Side-chain replacements in a minibinder against an Oxalobacteraceae restriction endonuclease

The target is a restriction endonuclease from Oxalobacteraceae, or possibly one domain of it.

Target sequence: MSLKKLRQLRRQAFEKQNHLCYYCKLPMWEQDQQQFARGQGVPARLVKYGRCTAEHLVARKDGGRDLPENIVAACLWCNASRHRGRQHCAPDPTAYKTRVSQLVGQGIWHPVIASKLARALT

Starting binder sequence: NEESEEAYRARVAKQAKKARKYLRKNRDSPDFREVAYALIAYLAALEGRDPDDALKEAEKGFDPEAFINQ

Predicted structure:
């Protein structure tokens, strides 16, 4: 599987998801981070965490393949957080999605979207 | 669309209080580490530091009790 194919799968998921993260449902950017930072009011130090990434629902290390059914578009924060640390396996994608949604609703998730999330919650 | 620096700092401080409260009540939560790391990234950015550097340092020796009691 080439990197070109993986980027195509990510883009297809990004479009299908209306440019929103599979897990946190907050906006992502693909190429123009300056436009995203201005449009979303996101500080420059945090804008990278809103970058659209190809998220493997089953991680490669666990046998996950680069197939449409295994690839969703997720922001860098959610993707990195799901796989961060020395855990043997990433959390189940459905359980993780539920937990992230709850934390977003409480306003204690995601460093990039805090500006918009805090305005929405107040 | 762009909020003032003062308003931003106030909002970050409010979110930090919510996150610390969550962490104190939920030490056994599977979400504990993720909430703590989001807070660490927020504080680093507020202080003008690289959030990734702060997260890397936290991963080397994360002490939940020291972090919560700040």
């Amino acid at each position: 599987m080439s990197l070109k194919k993986l980027r195509q799968l990510r883009r297809q998921a990004f479009e299908k998801q209306n440019h929103l993260c599979y897990y946190c449902k907050l906006p992502m950017w693909e190429q123009d981070q300056q436009q995203f930072a201005r449009g979303q009011g996101v500080p420059a130090r945090l804008v990278k965490y809103g970058r659209c990434t190809a998220e493997h629902l089953v991680a490669r290390k666990d046998g996950g393949r680069d197939l449409p059914e295994n690839i969703v578009a997720a922001c860098l924060w959610c993707n990195a957080s799901r796989h961060r640390g020395r855990q043997h396996c990433a959390p189940d994608p459905t359980a993780y999605k539920t937990r992230v949604s709850q934390l977003v609703g409480q306003g204690i998730w995601h460093p990039v979207i805090a500006s918009k999330l805090a305005r929405a919650l107040t | 669309n762009e909020e003032s620096e003062e308003a931003y700092r106030a909002r970050v401080a409010k979110q930090a209080k919510k996150a610390r409260k969550y962490l104190r009540k939920n030490r056994d939560s599977p979400d504990f580490r993720e909430v703590a790391y989001a807070l660490i990234a927020y504080l680093a950015a507020l202080e003008g530091r690289d959030p990734d550097d702060a997260l890397k340092e936290a991963e080397k020796g994360f002490d939940p009790e020291a972090f919560i009691n700040q």

All structures and binding effects described here are computed predictions, and none is an experimental measurement.

Round 1. The replacement A38->F, in the binder's second helix, leaves predicted binding about the same. Alanine lies against target W77, whereas the larger phenyl ring reaches target I108, W109, H110 and P111. This largely nonpolar stretch suits an aromatic side chain, but the W77 contact disappears and binder A41 no longer touches target P111, so gains and losses may cancel. The starting sequence remains the working design.

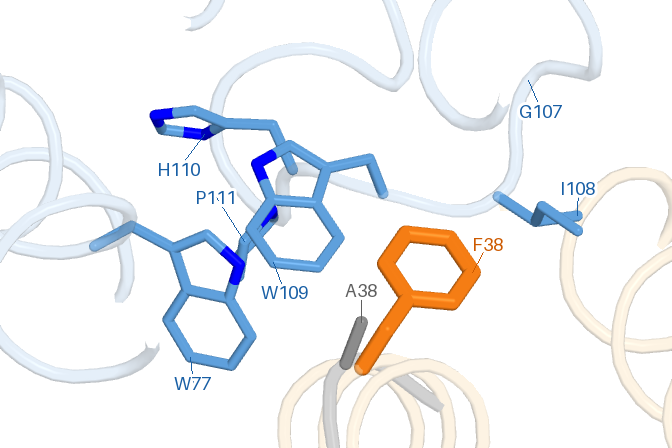
A38->F near target W77 and I108 to P111, with the old side chain in gray, the new one in orange and target residues in blue. Each close-up shows one of several predicted models, with close polar atoms joined by dashes; the text follows the consensus of the predictions, so the two can differ.

Round 2. Together, K18->S in helix 1 and Y37->W in helix 2 make no appreciable difference in silico. The lysine only grazes target Q106 and I108, and serine has no stable partner. Tryptophan rests on target W77 and R84 just as tyrosine does, so its larger ring finds nothing new. Binder Q15 and Y42 lose their hydrogen bonds to the target backbone. Neither replacement is kept.

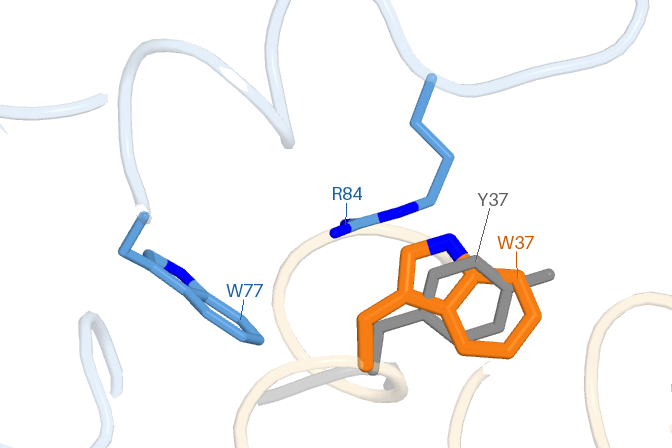
Y37->W beside target W77 and R84.

Round 3. The calculation is indifferent to N1->R combined with D50->S, both in binder loops. Position 1 has no lasting target contact with either side chain. D50 forms a salt bridge with target K48, while serine merely brushes target R45. That bridge appears dispensable, perhaps because binder D52 also pairs with K48. The working design is unchanged.

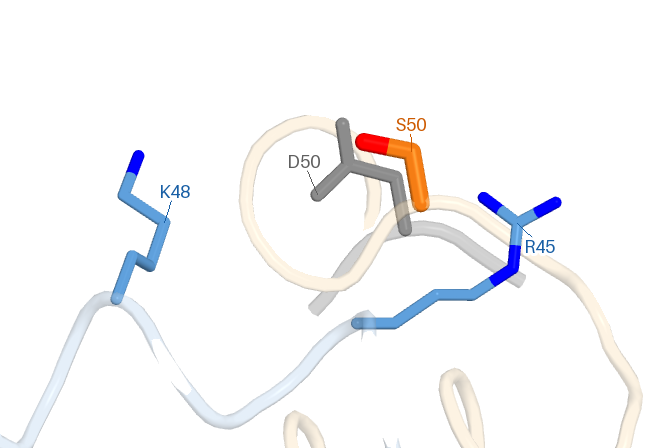
D50->S with target R45 and K48.

Round 4. With E34->N and A38->F, both in helix 2, predicted binding is much stronger. E34 only leans on target W109. The shorter, neutral asparagine keeps that contact, adds one with target S81, and hydrogen-bonds to the S81 backbone and to target R84, as befits an amide that can both donate and accept. F38 again leaves target W77 for I108 through P111, and now also reaches A114. Binder Y8 lets go of target P43, and binder Y42 of target H110. Since F38 alone has no clear effect in round 1, N34 makes the difference, although it may need F38 beside it. Both enter the working design.

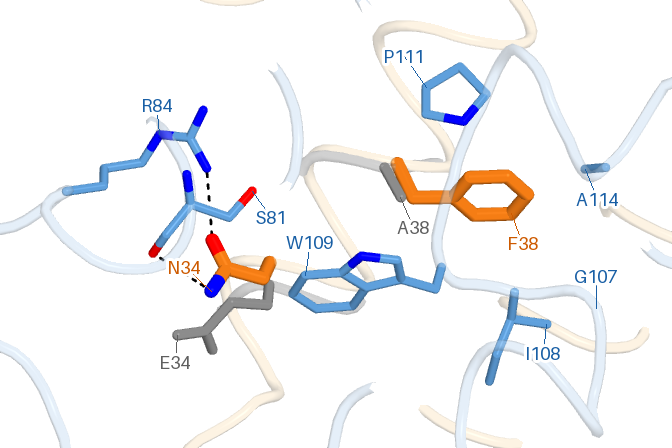
E34->N and A38->F among target S81, R84, I108, W109, P111 and A114.

Round 5. The helix 2 pair N34->V and Y42->F is strongly disfavored by the calculation. Valine has no polar side-chain atoms, so the hydrogen bonds to target S81 and R84 vanish, along with the W109 contact, leaving only a faint touch on S81. Y42 lies on target A114 and S115, while phenylalanine lies on I108 and A114. Losing the asparagine's bonds is a plausible cause, but the two replacements are not tested separately. Both are discarded.

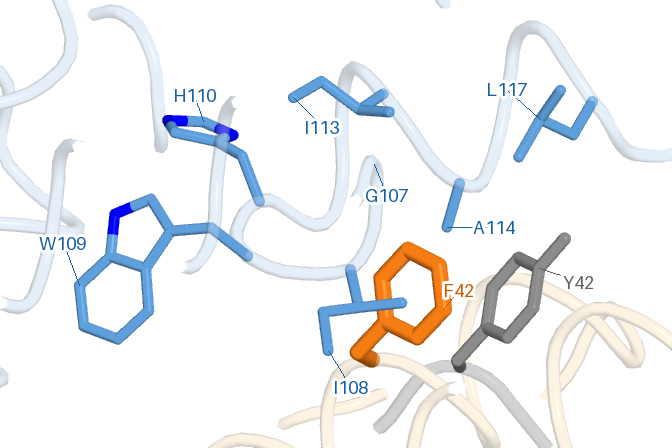
Y42->F with target I108, A114 and neighboring residues, the old binder superimposed on the new pose.

Round 6. On introducing D31->Y in helix 2 and D52->E in helix 3, the modelled interface deteriorates sharply. D31 sits against target R99 and L103 and forms a salt bridge with R99. The uncharged tyrosine instead meets target P91 and the backbone of D92. D52 pairs with target K48 and hydrogen-bonds to target Y49, whereas the longer glutamate pairs with target R84 as the binder shifts position. The two aspartates may help hold opposite ends of the interface in register, though their shares in the loss are unknown. The working design retains both aspartates.

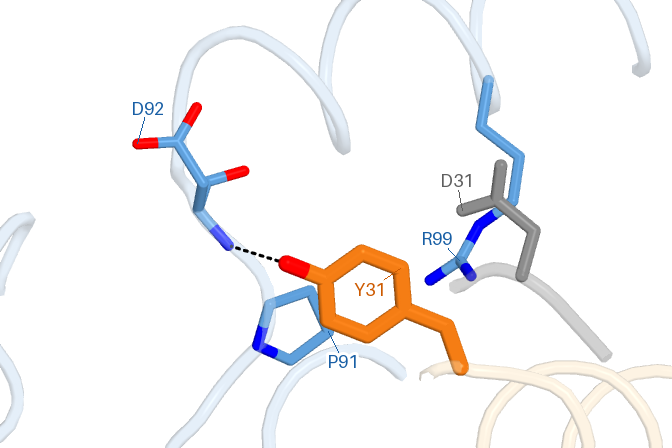
D31->Y with target P91, D92 and R99, the old binder overlaid on the new pose.

Round 7. A variant carrying Y22->W in helix 1 and Y37->A in helix 2 outperforms the working design in silico. Tryptophan covers the same target residues as tyrosine, L103 and I108, and may bury these aliphatic side chains more fully. Y37 touches target R84, while the small alanine touches both R84 and W77, and binder R33 now also reaches R84. Removing the ring may let helix 2 settle more closely, but the gain belongs to the pair. Both replacements are carried forward.

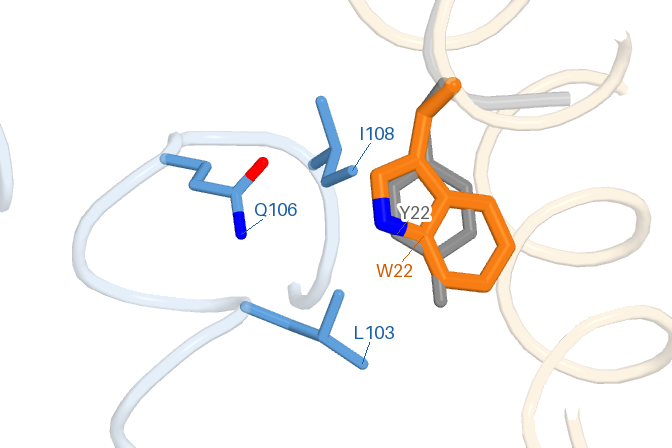
Y22->W next to target L103, Q106 and I108.

Round 8. R33->K with N34->R, neighbors in helix 2, is predicted to diminish binding greatly. Lysine does not maintain the contact that R33 makes with target R84. Arginine at 34 preserves the contact and backbone hydrogen bond with target S81, but gives up target W109 and the bond to R84. A long cationic side chain is probably ill suited to a site beside that target arginine. The binder also moves, and its Q15 loses a hydrogen bond to the target G107 backbone. The pair is dropped.

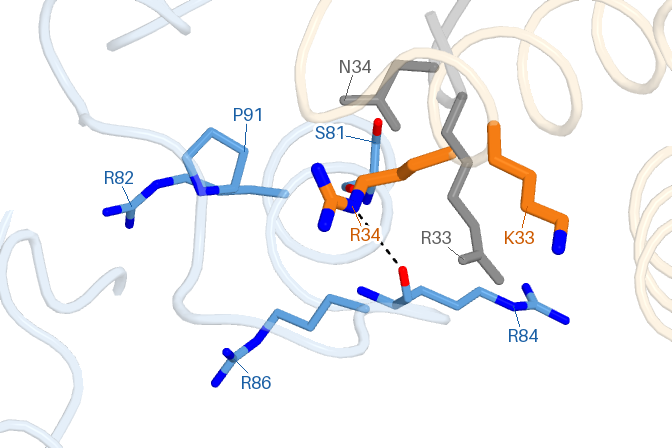
R33->K and N34->R near target S81, R82, R84 and R86, the old binder aligned to the new pose.

Round 9. The single replacement A45->E, late in helix 2, is favored by the calculation. Alanine touches only target L46. Glutamate preserves that contact and adds a salt bridge with target R45, a likely source of the gain. Elsewhere, binder Y42 gains a hydrogen bond to the target P111 backbone, while binder A41 leaves target W77 and the backbone of binder G48 loses its bond to target R45. E45 joins the working design.

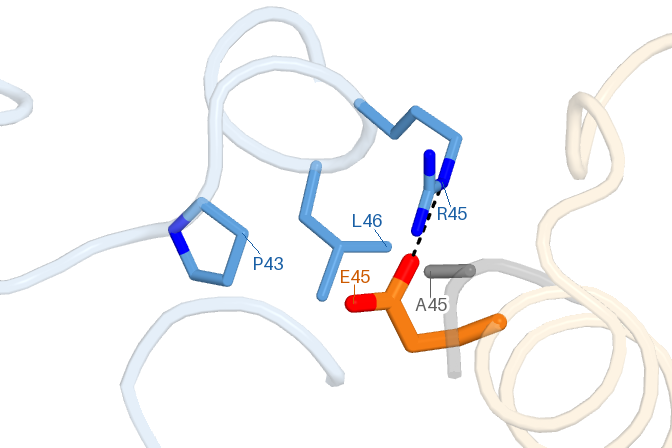
Binder A45->E with target P43, R45 and L46.

Round 10. After K18->R in helix 1 and A41->V in helix 2, the modelled interface improves. Arginine keeps the lysine's hydrogen bond to the target Q106 backbone but not its contact with I108. A41 hardly reaches target W77, whereas the branched, nonpolar valine fits against both W77 and P111. Binder R11 also gains target A118 and T122, while binder P51 leaves target R45 and Y49. Better filling at position 41 is an attractive explanation, although neither replacement is tested alone. Both are adopted.

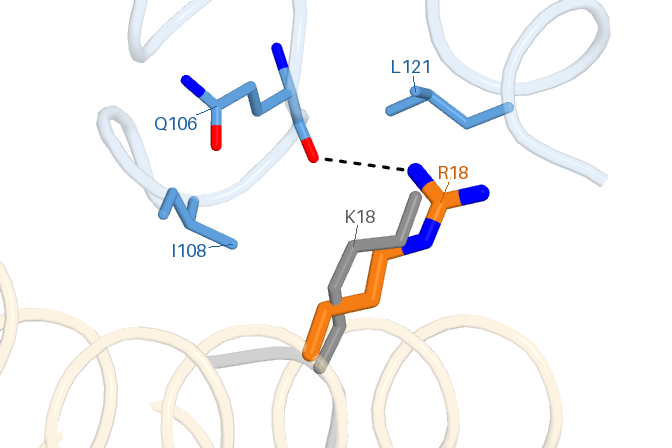
K18->R with target Q106, I108 and L121.

Round 11. With E45->R in helix 2, predicted binding is far weaker. The glutamate lies against target R45 and L46 and pairs with the arginine's charge. The variant yields no reliable binding geometry, so its contacts cannot be described. Exchanging attraction for repulsion beside target R45 would fit both this result and the advantage of glutamate over alanine. E45 stays.

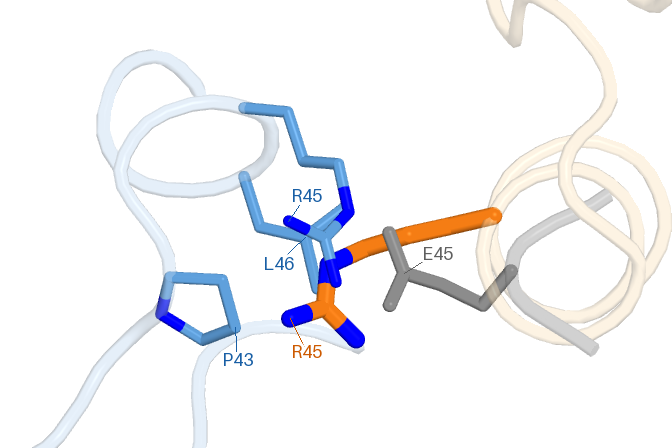
Binder E45->R near target P43, R45 and L46, the variant superimposed on the earlier design's pose.

Round 12. The combination of E3->I, in the N-terminal loop, and L55->N, in helix 3, underperforms by a wide margin in silico. E3 skims target A118, and isoleucine settles on A118 and T122. L55 is only marginally in contact with target Y49 and W77, while asparagine lies against target R84. The binder is displaced, with its Y8, R11 and A19 losing target P43, T122 and I108, respectively. The weak original contacts do not explain so large a loss, though the leucine might support the binder's own fold. Neither change is retained.

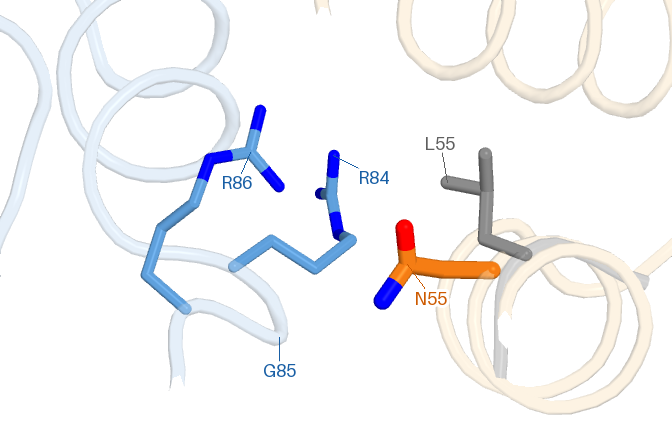
L55->N beside target R84, G85 and R86, the old binder overlaid on the new pose.

Round 13. R11->Q in helix 1, together with V35->F in helix 2, is heavily disfavored by the calculation. The long arginine lies along target A118 and T122, but glutamine makes only a glancing contact with target L121. Phenylalanine extends the valine's contact with target L103 to I108. However, the binder changes position, and its Q15 and R18 lose their hydrogen bonds to the target backbone. Either the shortened side chain or crowding by the ring could unseat helix 1. The working design stands.

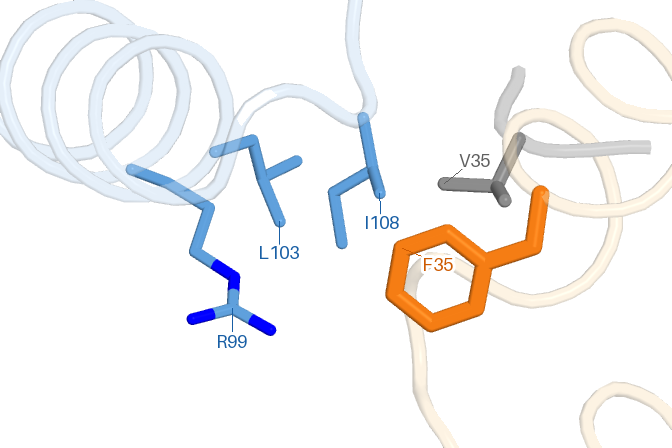
V35->F with target R99, L103 and I108.

Round 14. The helix 2 replacements V35->L and E45->Y are predicted to diminish binding severely. No trustworthy arrangement of the complex emerges to compare with V35 on target L103 and E45 on target R45 and L46. Tyrosine cannot supply the glutamate's salt bridge, and leucine may be too large for the valine's place, but either could be responsible. Both are set aside.

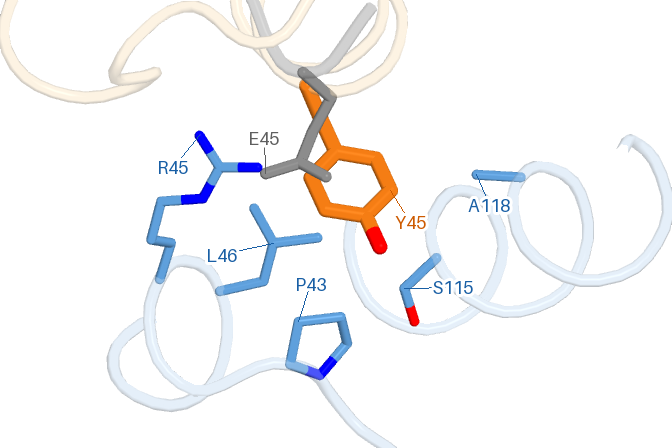
Binder E45->Y near target P43, R45, L46, S115 and A118.

Round 15. Making A37->Y and Y42->V in helix 2 leaves the modelled interface about as good as before. The restored tyrosine at 37 adds target R84 to the alanine's contact with W77. Y42 rests on target P111 and hydrogen-bonds to its backbone, whereas valine has no persistent target contact. The effects may offset each other, or both positions may be tolerant. The working design keeps A37 and Y42.

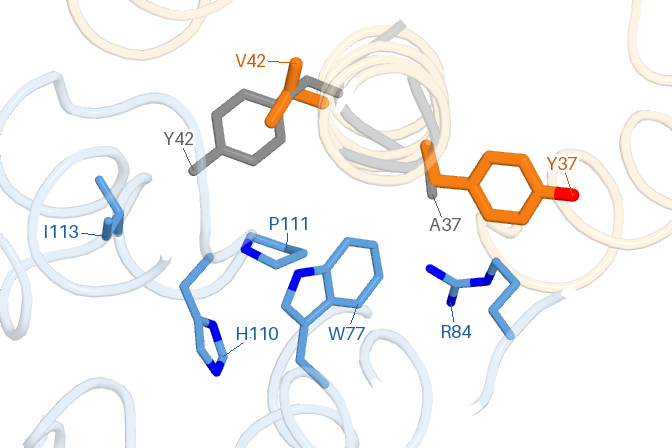
A37->Y and Y42->V with target W77, R84, H110, P111 and I113.

Round 16. Predicted binding is essentially unchanged by V41->I in helix 2 with E59->A in helix 3. Isoleucine retains target W77 and P111 and extends to Y49, while alanine gives up the glutamate's salt bridge with target R84. Extra nonpolar contact may compensate for that bridge, or neither may matter much. The variant is not carried forward.

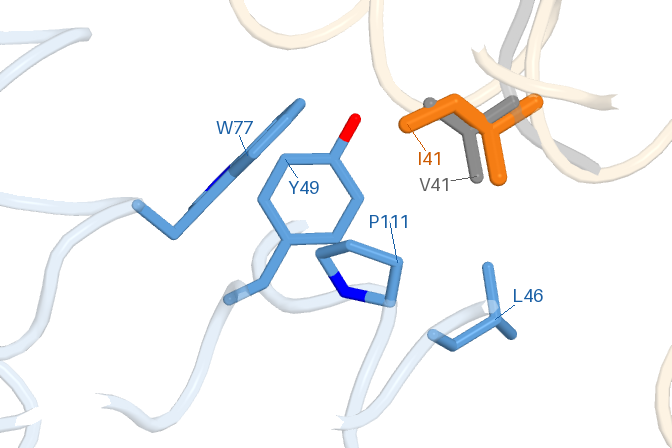
V41->I among target L46, Y49, W77 and P111.

The best design overall is the one from round 10, which differs from the start by K18->R, Y22->W, E34->N, Y37->A, A38->F, A41->V and A45->E. Its predicted binding is much stronger than that of the starting binder, and its interface is modelled with confidence.

Final binder sequence: NEESEEAYRARVAKQAKRARKWLRKNRDSPDFRNVAAFLIVYLAELEGRDPDDALKEAEKGFDPEAFINQ

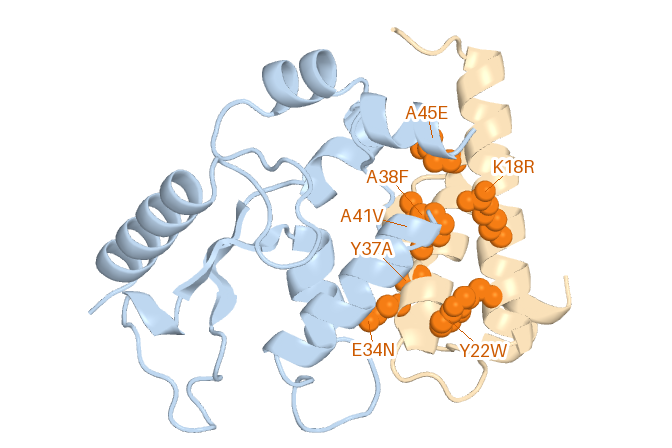
The whole final complex, with the target in pale blue, the binder in pale orange and the side chains that differ from the start as orange spheres.

Against this target, the predictions favor a nonpolar center bordered by well-matched polar groups, mostly on binder helix 2. The clearest preferences are asparagine at binder position 34, bonding to target S81 and R84, and glutamate at binder position 45, opposite target R45. With less certain individual contributions, the favored center has binder F38 on target I108 through P111, a branched aliphatic residue at 41 on target W77 and P111, and binder W22 and the compact V35 on the target's L103 and I108 patch. Binder D31 and D52, facing target R99 and K48, are worth preserving, as are R11 along target A118 and T122 and the helix 1 hydrogen bonds to the target backbone. Binder positions 1, 37, 50 and 59 appear more permissive.

The predictions argue most directly against a positive charge at binder position 45. On the evidence of paired replacements, they also discourage valine or arginine at 34, larger side chains at 35, tyrosine at 31 or 45, and asparagine in place of L55. New contacts alone do not ensure a better prediction, and every variant that shifts the binder on the target fares much worse in silico.